User: How can a small binder grip a site made largely of loops, where exposed hydrophobic side chains lie among backbone polar groups and scattered charges? The target is a thiol reductase thioredoxin from Burkholderiales, and the minibinder has 63 residues.

Target: MGSQAVPALPASQDRAWWVVCFCAQWCGVCREFRDAFDALAQQQPALRMAWVDVEDDEDIVGDLDVETFPTILVAGEGRVRFFGPVLPQMAVLARMVAVLQAGKDEGEADAAAQALFQRVLGSR

Starting design: SFYDDLSKYELAQLGAYVLGQAYAYRYLKERGLRPRDNPEVRRRAYKYFFDSFFKELKELLGV

Backbone model:
Amino acid sequence: MGSQAVPALPASQDRAWWVVCFCAQWCGVCREFRDAFDALAQQQPALRMAWVDVEDDEDIVGDLDVETFPTILVAGEGRVRFFGPVLPQMAVLARMVAVLQAGKDEGEADAAAQALFQRVLGSR
Amino acid sequence: SFYDDLSKYELAQLGAYVLGQAYAYRYLKERGLRPRDNPEVRRRAYKYFFDSFFKELKELLGV
């Protein structure tokens, strides 16, 4: 019952690209990476961006073991295209998004990552 | 793979982030220590495992 259709989102939401960062409050690298995350959002305003703290937002993360930070989820058109750790640099993040938008997926969507993405959407 | 464009140094750094954090996190959990509540042990474990893996991975990759 916690899962709903994407609530009250713009008509273009099913074409939207999302970048979600998973971090912990105590992670200093993550706090520095936040600047890169915010800069990307400013440079590409069409991206939907979310920041999830694995300790503050336990209901979103659930039982999934996110043990490294930053961990990034990128979704396009409702499907998770990447879920994994990344170097905490804007250039790496921007390159990843560009590659994934160009259709160079790294394989099939993982069901657990897809469910995680749906929880992120539901929390907004 | 979009990691195909990373330099050997960047690959070593990424590997050390992933392995170092996983090992440090496990080190704390095996001792019943929450990272949030144990900043000094956390900092030392994370630095130790990151530095150890980074050194090893740089040597492995020839950088």
């Amino acid at each position: 019952m916690g899962s709903q259709a994407v609530p009250a989102l713009p008509a273009s939401q099913d074409r939207a690209w999302w970048v979600v960062c998973f971090c912990a409050q105590w992670c200093g690298v993550c706090r520095e990476f936040r600047d890169a995350f915010d800069a990307l959002a400013q440079q590409q305003p069409a991206l939907r961006m979310a920041w999830v703290d694995v300790e503050d937002d336990e209901d979103i993360v659930g039982d999934l073991d996110v043990e490294t930070f930053p961990t990034i989820l990128v979704a396009g058109e409702g499907r998770v295209r990447f879920f994994g750790p990344v170097l905490p640099q804007m250039a790496v993040l921007a390159r990843m998004v560009a590659v994934l938008q160009a259709g160079k997926d790294e394989g099939e969507a993982d069901a657990a990552a897809q469910a995680l993405f749906q929880r992120v959407l539901g929390s907004r | 793979s979009f990691y195909d464009d990373l330099s050997k140094y960047e690959l070593a750094q990424l590997g050390a982030y992933v392995l170092g954090q996983a090992y440090a996190y496990r080190y704390l959990k095996e001792r019943g220590l929450r990272p949030r509540d144990n900043p000094e042990v956390r900092r030392r474990a994370y630095k130790y495992f990151f530095d150890s893996f980074f050194k090893e991975l740089k040597e492995l990759l020839g950088v």

Reply: It has to cover the hydrophobic surface while giving partners to the polar groups it buries. All structures and outcomes here are computed predictions about the interface, not measurements.

User: Binder Leu6 sits in a loop with no consistent target contact. What does Leu6Phe do?

Reply: It is predicted to be harmful relative to the start. The mutant cannot be placed reliably on the target, so contacts offer no explanation.

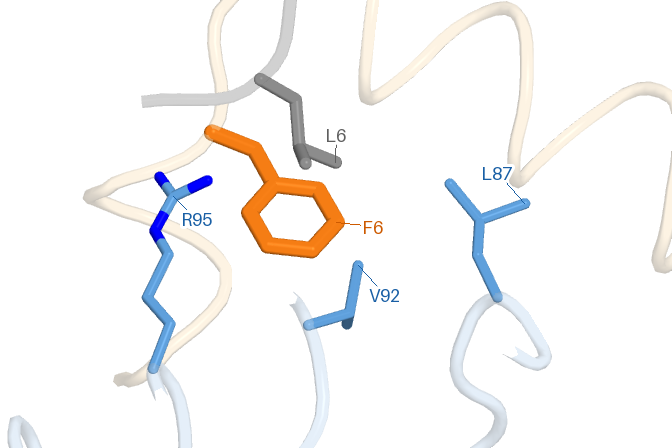
Leu6Phe, with the old side chain gray, the new one orange, and target Leu87, Val92 and Arg95 blue. In every panel, a dashed line is a polar contact in that particular model; a bond that most other predictions lack is treated as absent in the text.

User: Glu10, in the binder's first helix, also lacks a steady partner. What about Glu10Asp?

Reply: The modelled interface deteriorates. Aspartate keeps the charge with less reach, but the pose is too uncertain to confirm that as the cause.

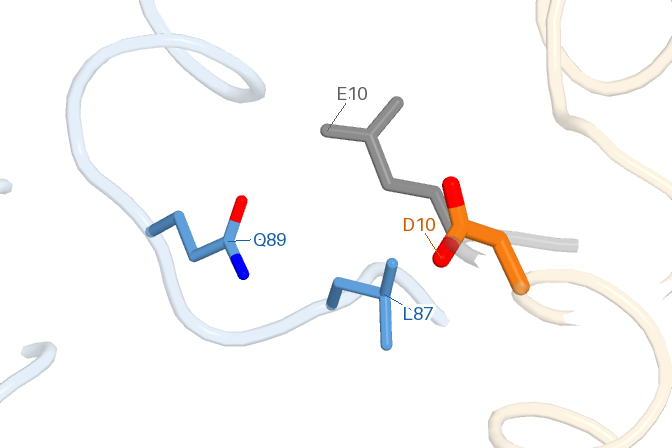
Glu10Asp beside target Leu87 and Gln89.

User: Binder loop residue Tyr3 hydrogen-bonds to the backbone of target Pro85. How does Tyr3Leu fare?

Reply: It is predicted to be harmless, and the start remains the best design so far. Leucine's side chain cannot make that bond, and without a dependable pose it is unclear whether anything compensates.

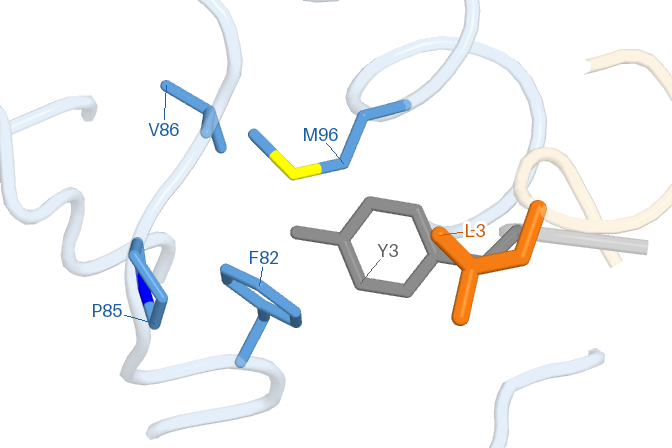
Tyr3Leu with target Phe82, Pro85, Val86 and Met96.

User: Arg42, in the binder's second helix, lies against target Trp26. What happens with Arg42Trp?

Reply: The modelled interface improves greatly, making this the best design so far. The tryptophan touches target Trp26 and Cys27, and its broad ring probably covers that hydrophobic patch better than flexible, charged arginine. Elsewhere, binder Phe2 gains target Val92, binder Leu14 gains target Pro85, and binder Glu10 forms a salt bridge with target Arg95, while binder Arg36 loses its bridge to target Asp56.

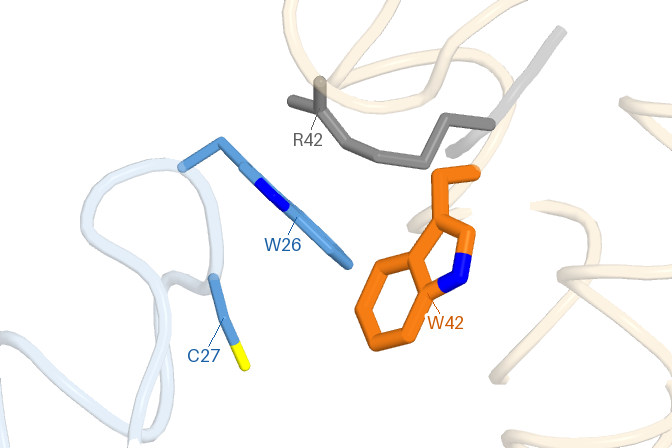
Arg42Trp with target Trp26 and Cys27.

User: In that design, Leu14 of the first helix contacts target Pro85, Val86 and Leu87. And Leu14Val?

Reply: This mutation is predicted to be harmful. Valine keeps only target Leu87, apparently being too short to span the loop.

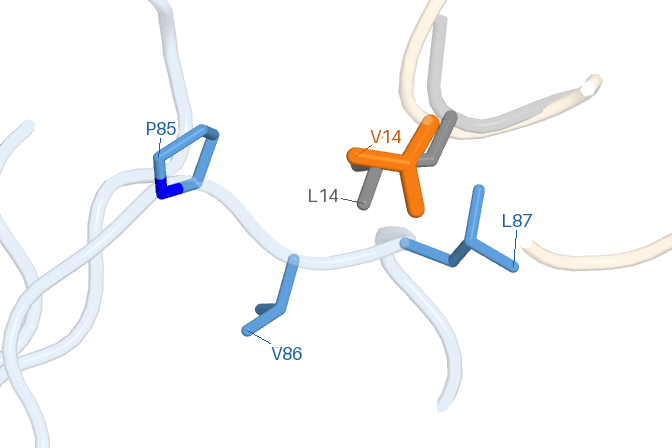
Leu14Val beside target Pro85, Val86 and Leu87.

User: Binder Tyr3 now rests on target Phe82 as well as bonding to Pro85. What does Tyr3Gln do?

Reply: The modelled interface deteriorates. Glutamine loses the hydrogen bond and only grazes target Phe82. Binder Phe2 also leaves that residue, and binder Asp5 loses a salt bridge to target Arg95, suggesting that the surrounding loop loosens.

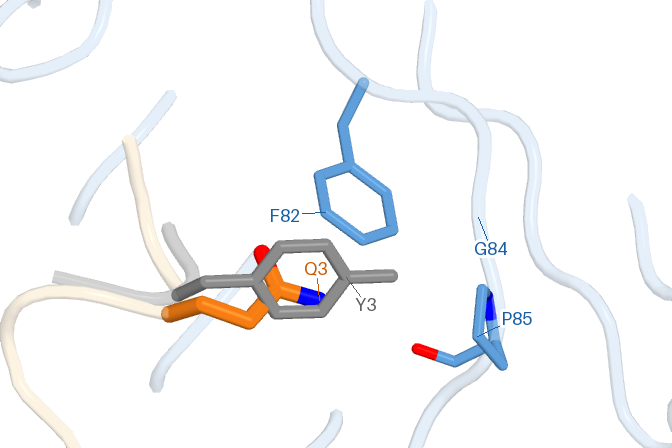
Tyr3Gln with target Phe82, Gly84 and Pro85.

User: And Tyr3His, starting from the same contacts?

Reply: It is predicted to be very harmful. Histidine still touches target Phe82 but misses the backbone bond, while binder Gln21 gains target Phe69 and binder Arg36 regains its bridge to target Asp56. The missing bond may contribute, but the contacts do not explain why histidine fares worse than glutamine.

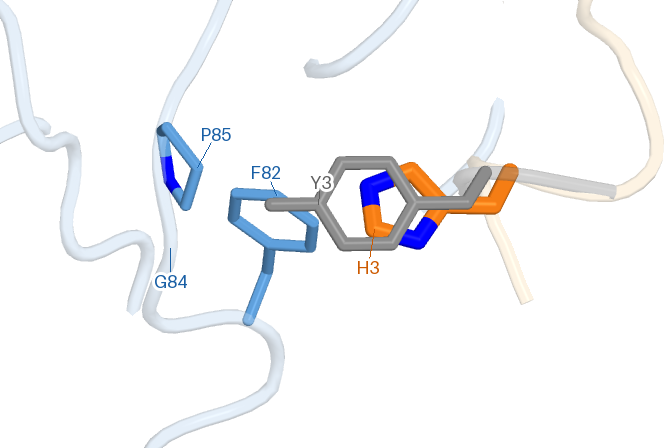
Tyr3His with target Phe82, Gly84 and Pro85.

User: Binder Glu10 now touches target Leu87 and pairs with target Arg95. What follows from Glu10Lys?

Reply: The modelled interface deteriorates sharply. No trustworthy pose emerges, though repulsion between lysine and target Arg95 is a plausible cause.

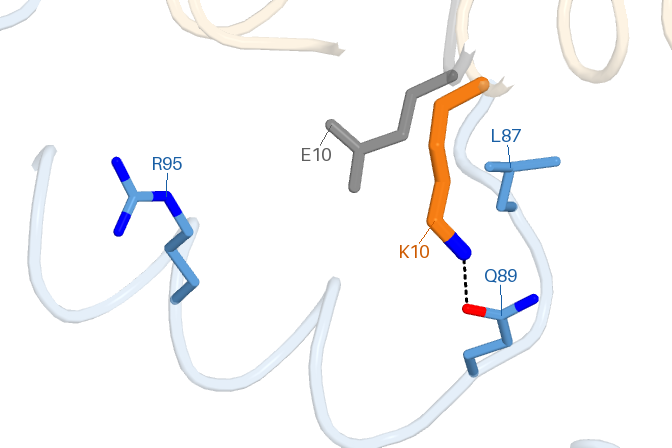
Glu10Lys near target Leu87, Gln89 and Arg95.

User: Tyr17, in the binder's first helix, contacts target Val29, Phe69, Pro70 and Pro88, and bonds to the Phe69 backbone. How does Tyr17Gln fare?

Reply: It is predicted to be very helpful and joins Arg42Trp in the best design so far. Glutamine trades those contacts for a hydrogen bond to the backbone of target Val86. Binder Gln21 shifts its packing from target Thr68 to Phe69, and binder Tyr46 reaches target Val29. Perhaps the slimmer side chain lets both helices settle against the target while satisfying an exposed backbone group.

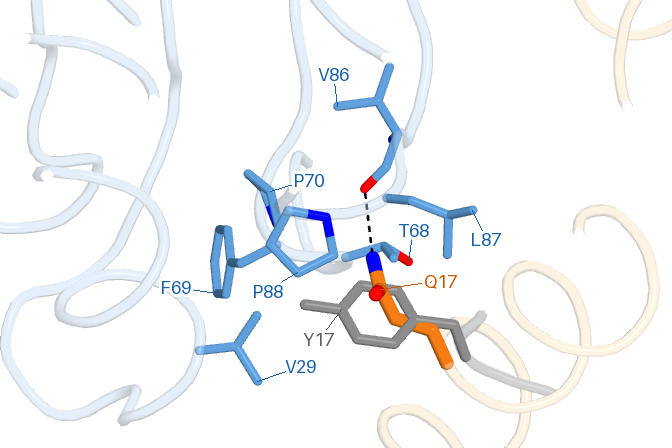
Tyr17Gln among target Val29, Phe69, Pro70, Val86 and Pro88.

User: Binder Tyr3 still meets target Phe82 and the Pro85 backbone. What about Tyr3Ala?

Reply: The modelled interface deteriorates. Alanine makes no lasting contact, and binder Phe2 loses target Val92. Since leucine is tolerated in the starting design, hydrophobic bulk may matter here alongside the hydrogen bond.

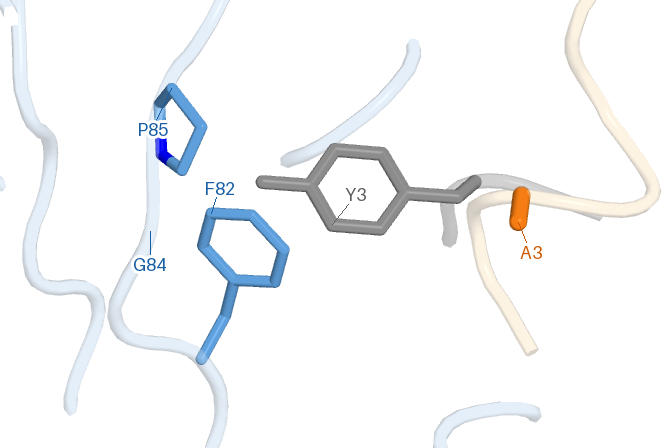
Tyr3Ala with target Phe82, Gly84 and Pro85.

User: Gln21, in the binder's first helix, touches target Phe69 and bonds to its backbone. What does Gln21Tyr do?

Reply: It is predicted to be severely harmful. Tyrosine touches target Trp26, Glu67, Thr68 and Phe69, and binder Tyr3 adds packing against target Pro85, but the bond to Phe69 disappears. Broader contact apparently cannot make up for taking away that backbone group's partner.

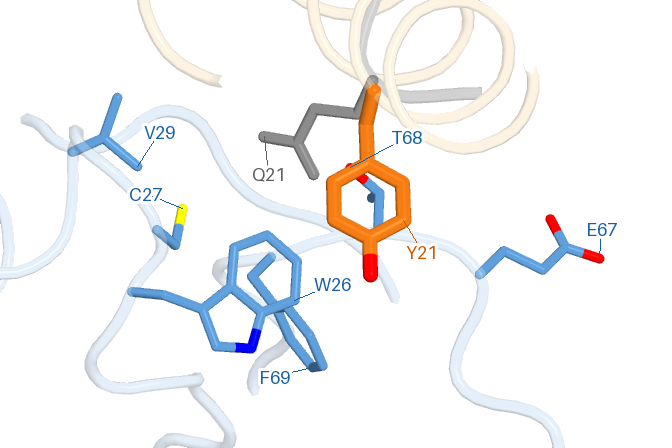
Gln21Tyr among target Trp26, Glu67, Thr68 and Phe69.

User: Val18, on the same helix, sits against target Thr68 and Pro85. And Val18Phe?

Reply: In this mutant the modelled interface deteriorates. Phenylalanine keeps target Thr68 but loses Pro85, although binder Arg36 gains target Glu55. The rigid ring may fit this space poorly.

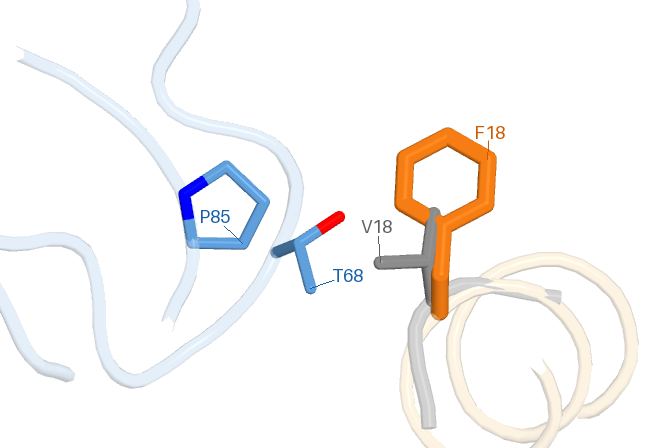
Val18Phe with target Thr68 and Pro85.

User: Pro35, in the loop between the binder's helices, leans on target Trp26. What happens with Pro35Ile?

Reply: The mutation is predicted to be harmful. Isoleucine retains the contact, but binder Arg36 loses target Trp26 and binder Tyr46 loses target Val29. Proline's constrained backbone probably helps position those residues.

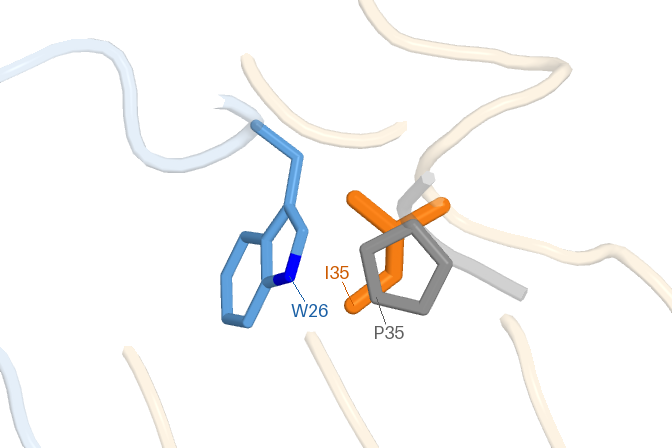
Pro35Ile beside target Trp26.

User: Its neighbour Arg36 touches target Trp26 and forms a salt bridge with target Glu55. How about Arg36Lys?

Reply: The modelled interface is essentially unchanged, so arginine stays. Lysine preserves both interactions and also packs against target Glu55, suggesting that either long, positive side chain serves.

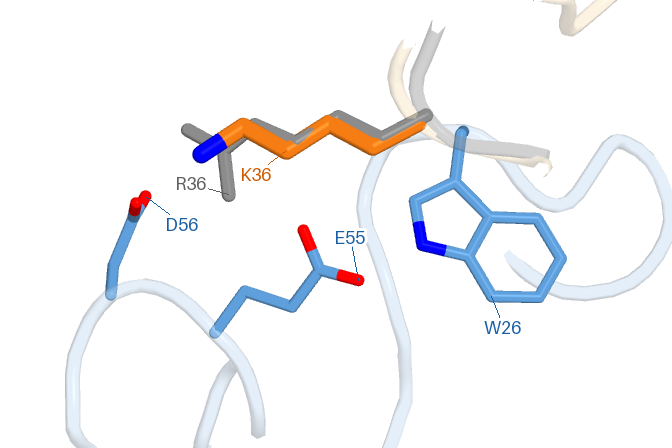
Arg36Lys with target Trp26, Glu55 and Asp56.

User: Arg43, in the binder's second helix, has no regular target partner. What does Arg43Asp do?

Reply: The modelled interface improves, and the mutation is carried into the best design so far. Aspartate bonds to the backbone of target Gly28 and forms a salt bridge with target Arg31, so a short acid seems to complement this positive spot. Binder Gln21, Arg36 and Pro39 also gain packing against target Thr68, Glu55 and Trp26, respectively.

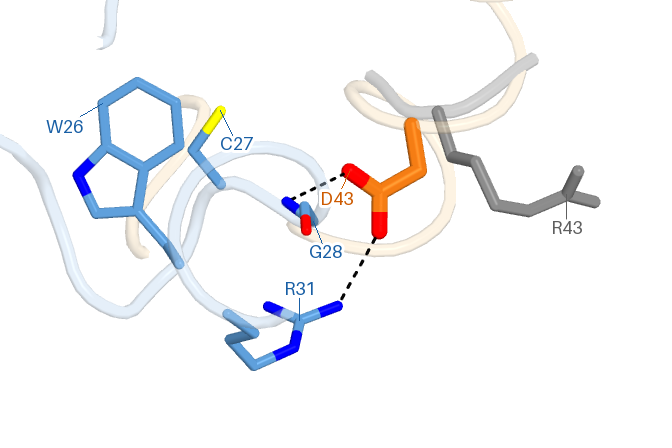
Arg43Asp near target Trp26, Cys27, Gly28 and Arg31.

User: Further along that helix, Tyr46 covers target Val29. And Tyr46Trp?

Reply: It is predicted to be harmless, but is not kept. Tryptophan meets the same residue, so the larger ring appears to add little.

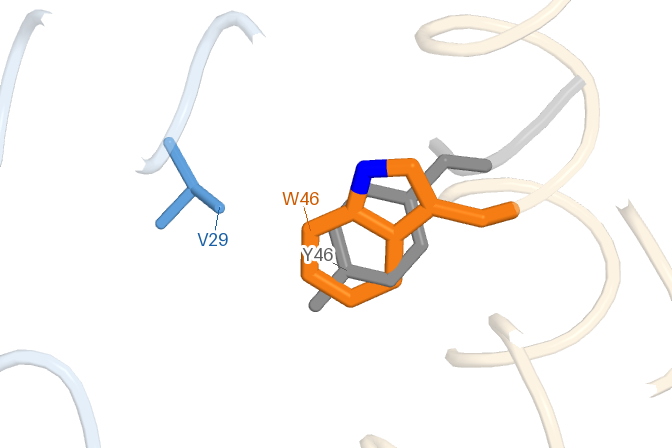
Tyr46Trp beside target Val29.

User: Binder Val18 now contacts only target Pro85. How does Val18Met fare?

Reply: The modelled interface holds about level, and valine remains. Methionine reaches target Thr68 and Pro85, perhaps because it can bend to fit where phenylalanine cannot.

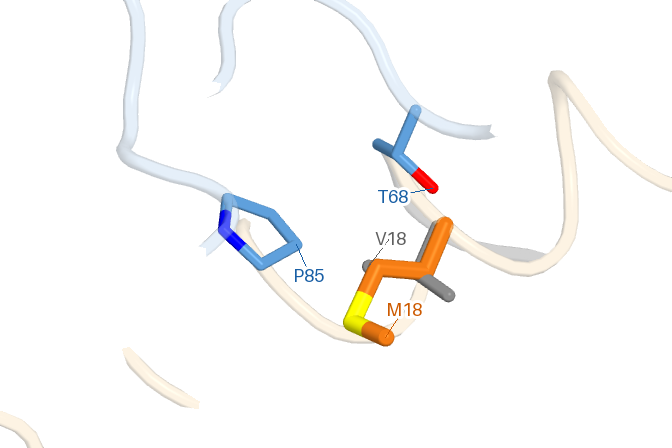
Val18Met with target Thr68 and Pro85.

User: Binder Leu6 now just brushes target Arg95. What does Leu6Phe do in this setting?

Reply: Again it is predicted to be harmful. The ring lies against target Leu87 and Val92, added contacts that leave the decline unexplained.

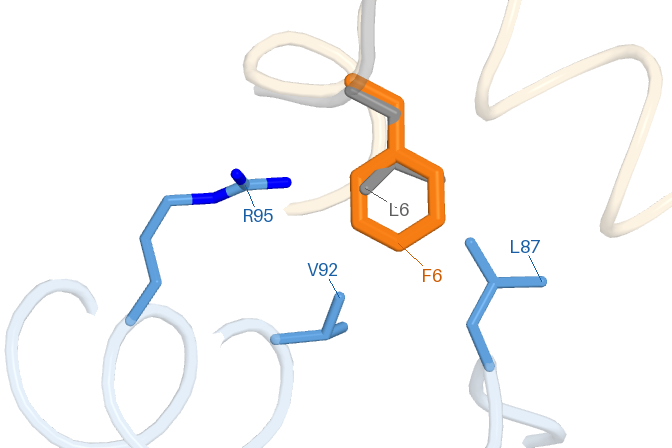
Leu6Phe near target Leu87, Val92 and Arg95.

User: Gln13, in the binder's first helix, touches target Leu87. What about Gln13Tyr?

Reply: The mutation is predicted to be harmless, and glutamine stays. Tyrosine contacts target Leu87 and Pro88, and binder Leu6 also reaches target Leu87, but extra coverage here seems to bring little benefit.

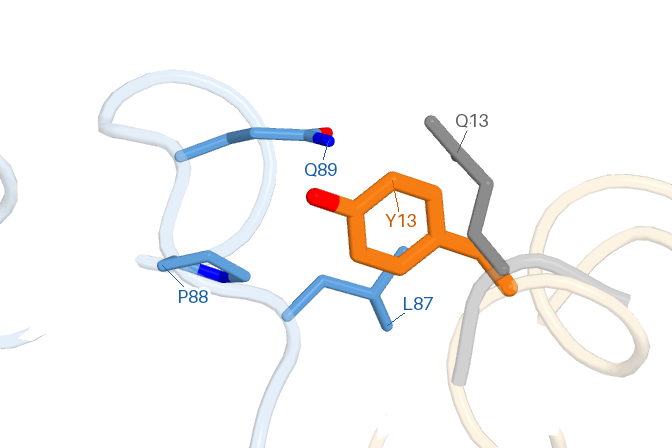
Gln13Tyr with target Leu87, Pro88 and Gln89.

User: Which design ranks highest overall?

Reply: The Tyr17Gln/Arg42Trp/Arg43Asp mutant. Its modelled interface is greatly improved over the start and is predicted with confidence, though whether it really binds is unknown.

Its sequence: SFYDDLSKYELAQLGAQVLGQAYAYRYLKERGLRPRDNPEVWDRAYKYFFDSFFKELKELLGV

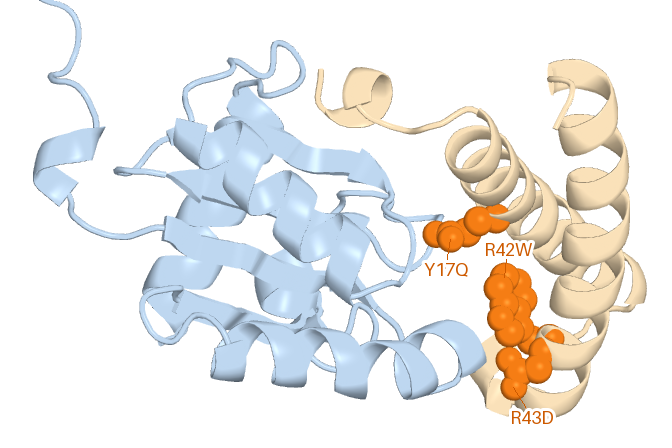
The whole complex, with the target pale blue, the binder pale orange, and the Tyr17Gln/Arg42Trp/Arg43Asp side chains as orange spheres.

User: What does this target want from a binder?

Reply: The predictions favor two hydrophobic patches with backbone hydrogen bonds between them. Around target Trp26, they favor a broad ring at binder position 42, supported by binder Pro35 and Pro39, with tyrosine or tryptophan at 46 over target Val29. At the other patch, binder Phe2 covers target Phe82 and the nearby helix, binder Tyr3 combines bulk with a bond to target Pro85, and binder Leu14 spans target Pro85 to Leu87. Between them, glutamines at binder positions 17 and 21 bond to the backbone at target Phe69 and Val86, with valine or methionine at 18.

They also favor matched charges: binder Glu10 with target Arg95, binder Asp43 with target Arg31, and arginine or lysine at binder position 36 with target Glu55. In the binder, they argue against the aromatic rings tried at 6, 17, 18 and 21, small or more polar replacements at 3, shortening 10 or 14, reversing the charge at 10, and exchanging Pro35 for isoleucine. Touching more target residues does not by itself improve the modelled interface, where fit and polar pairing appear to count for more.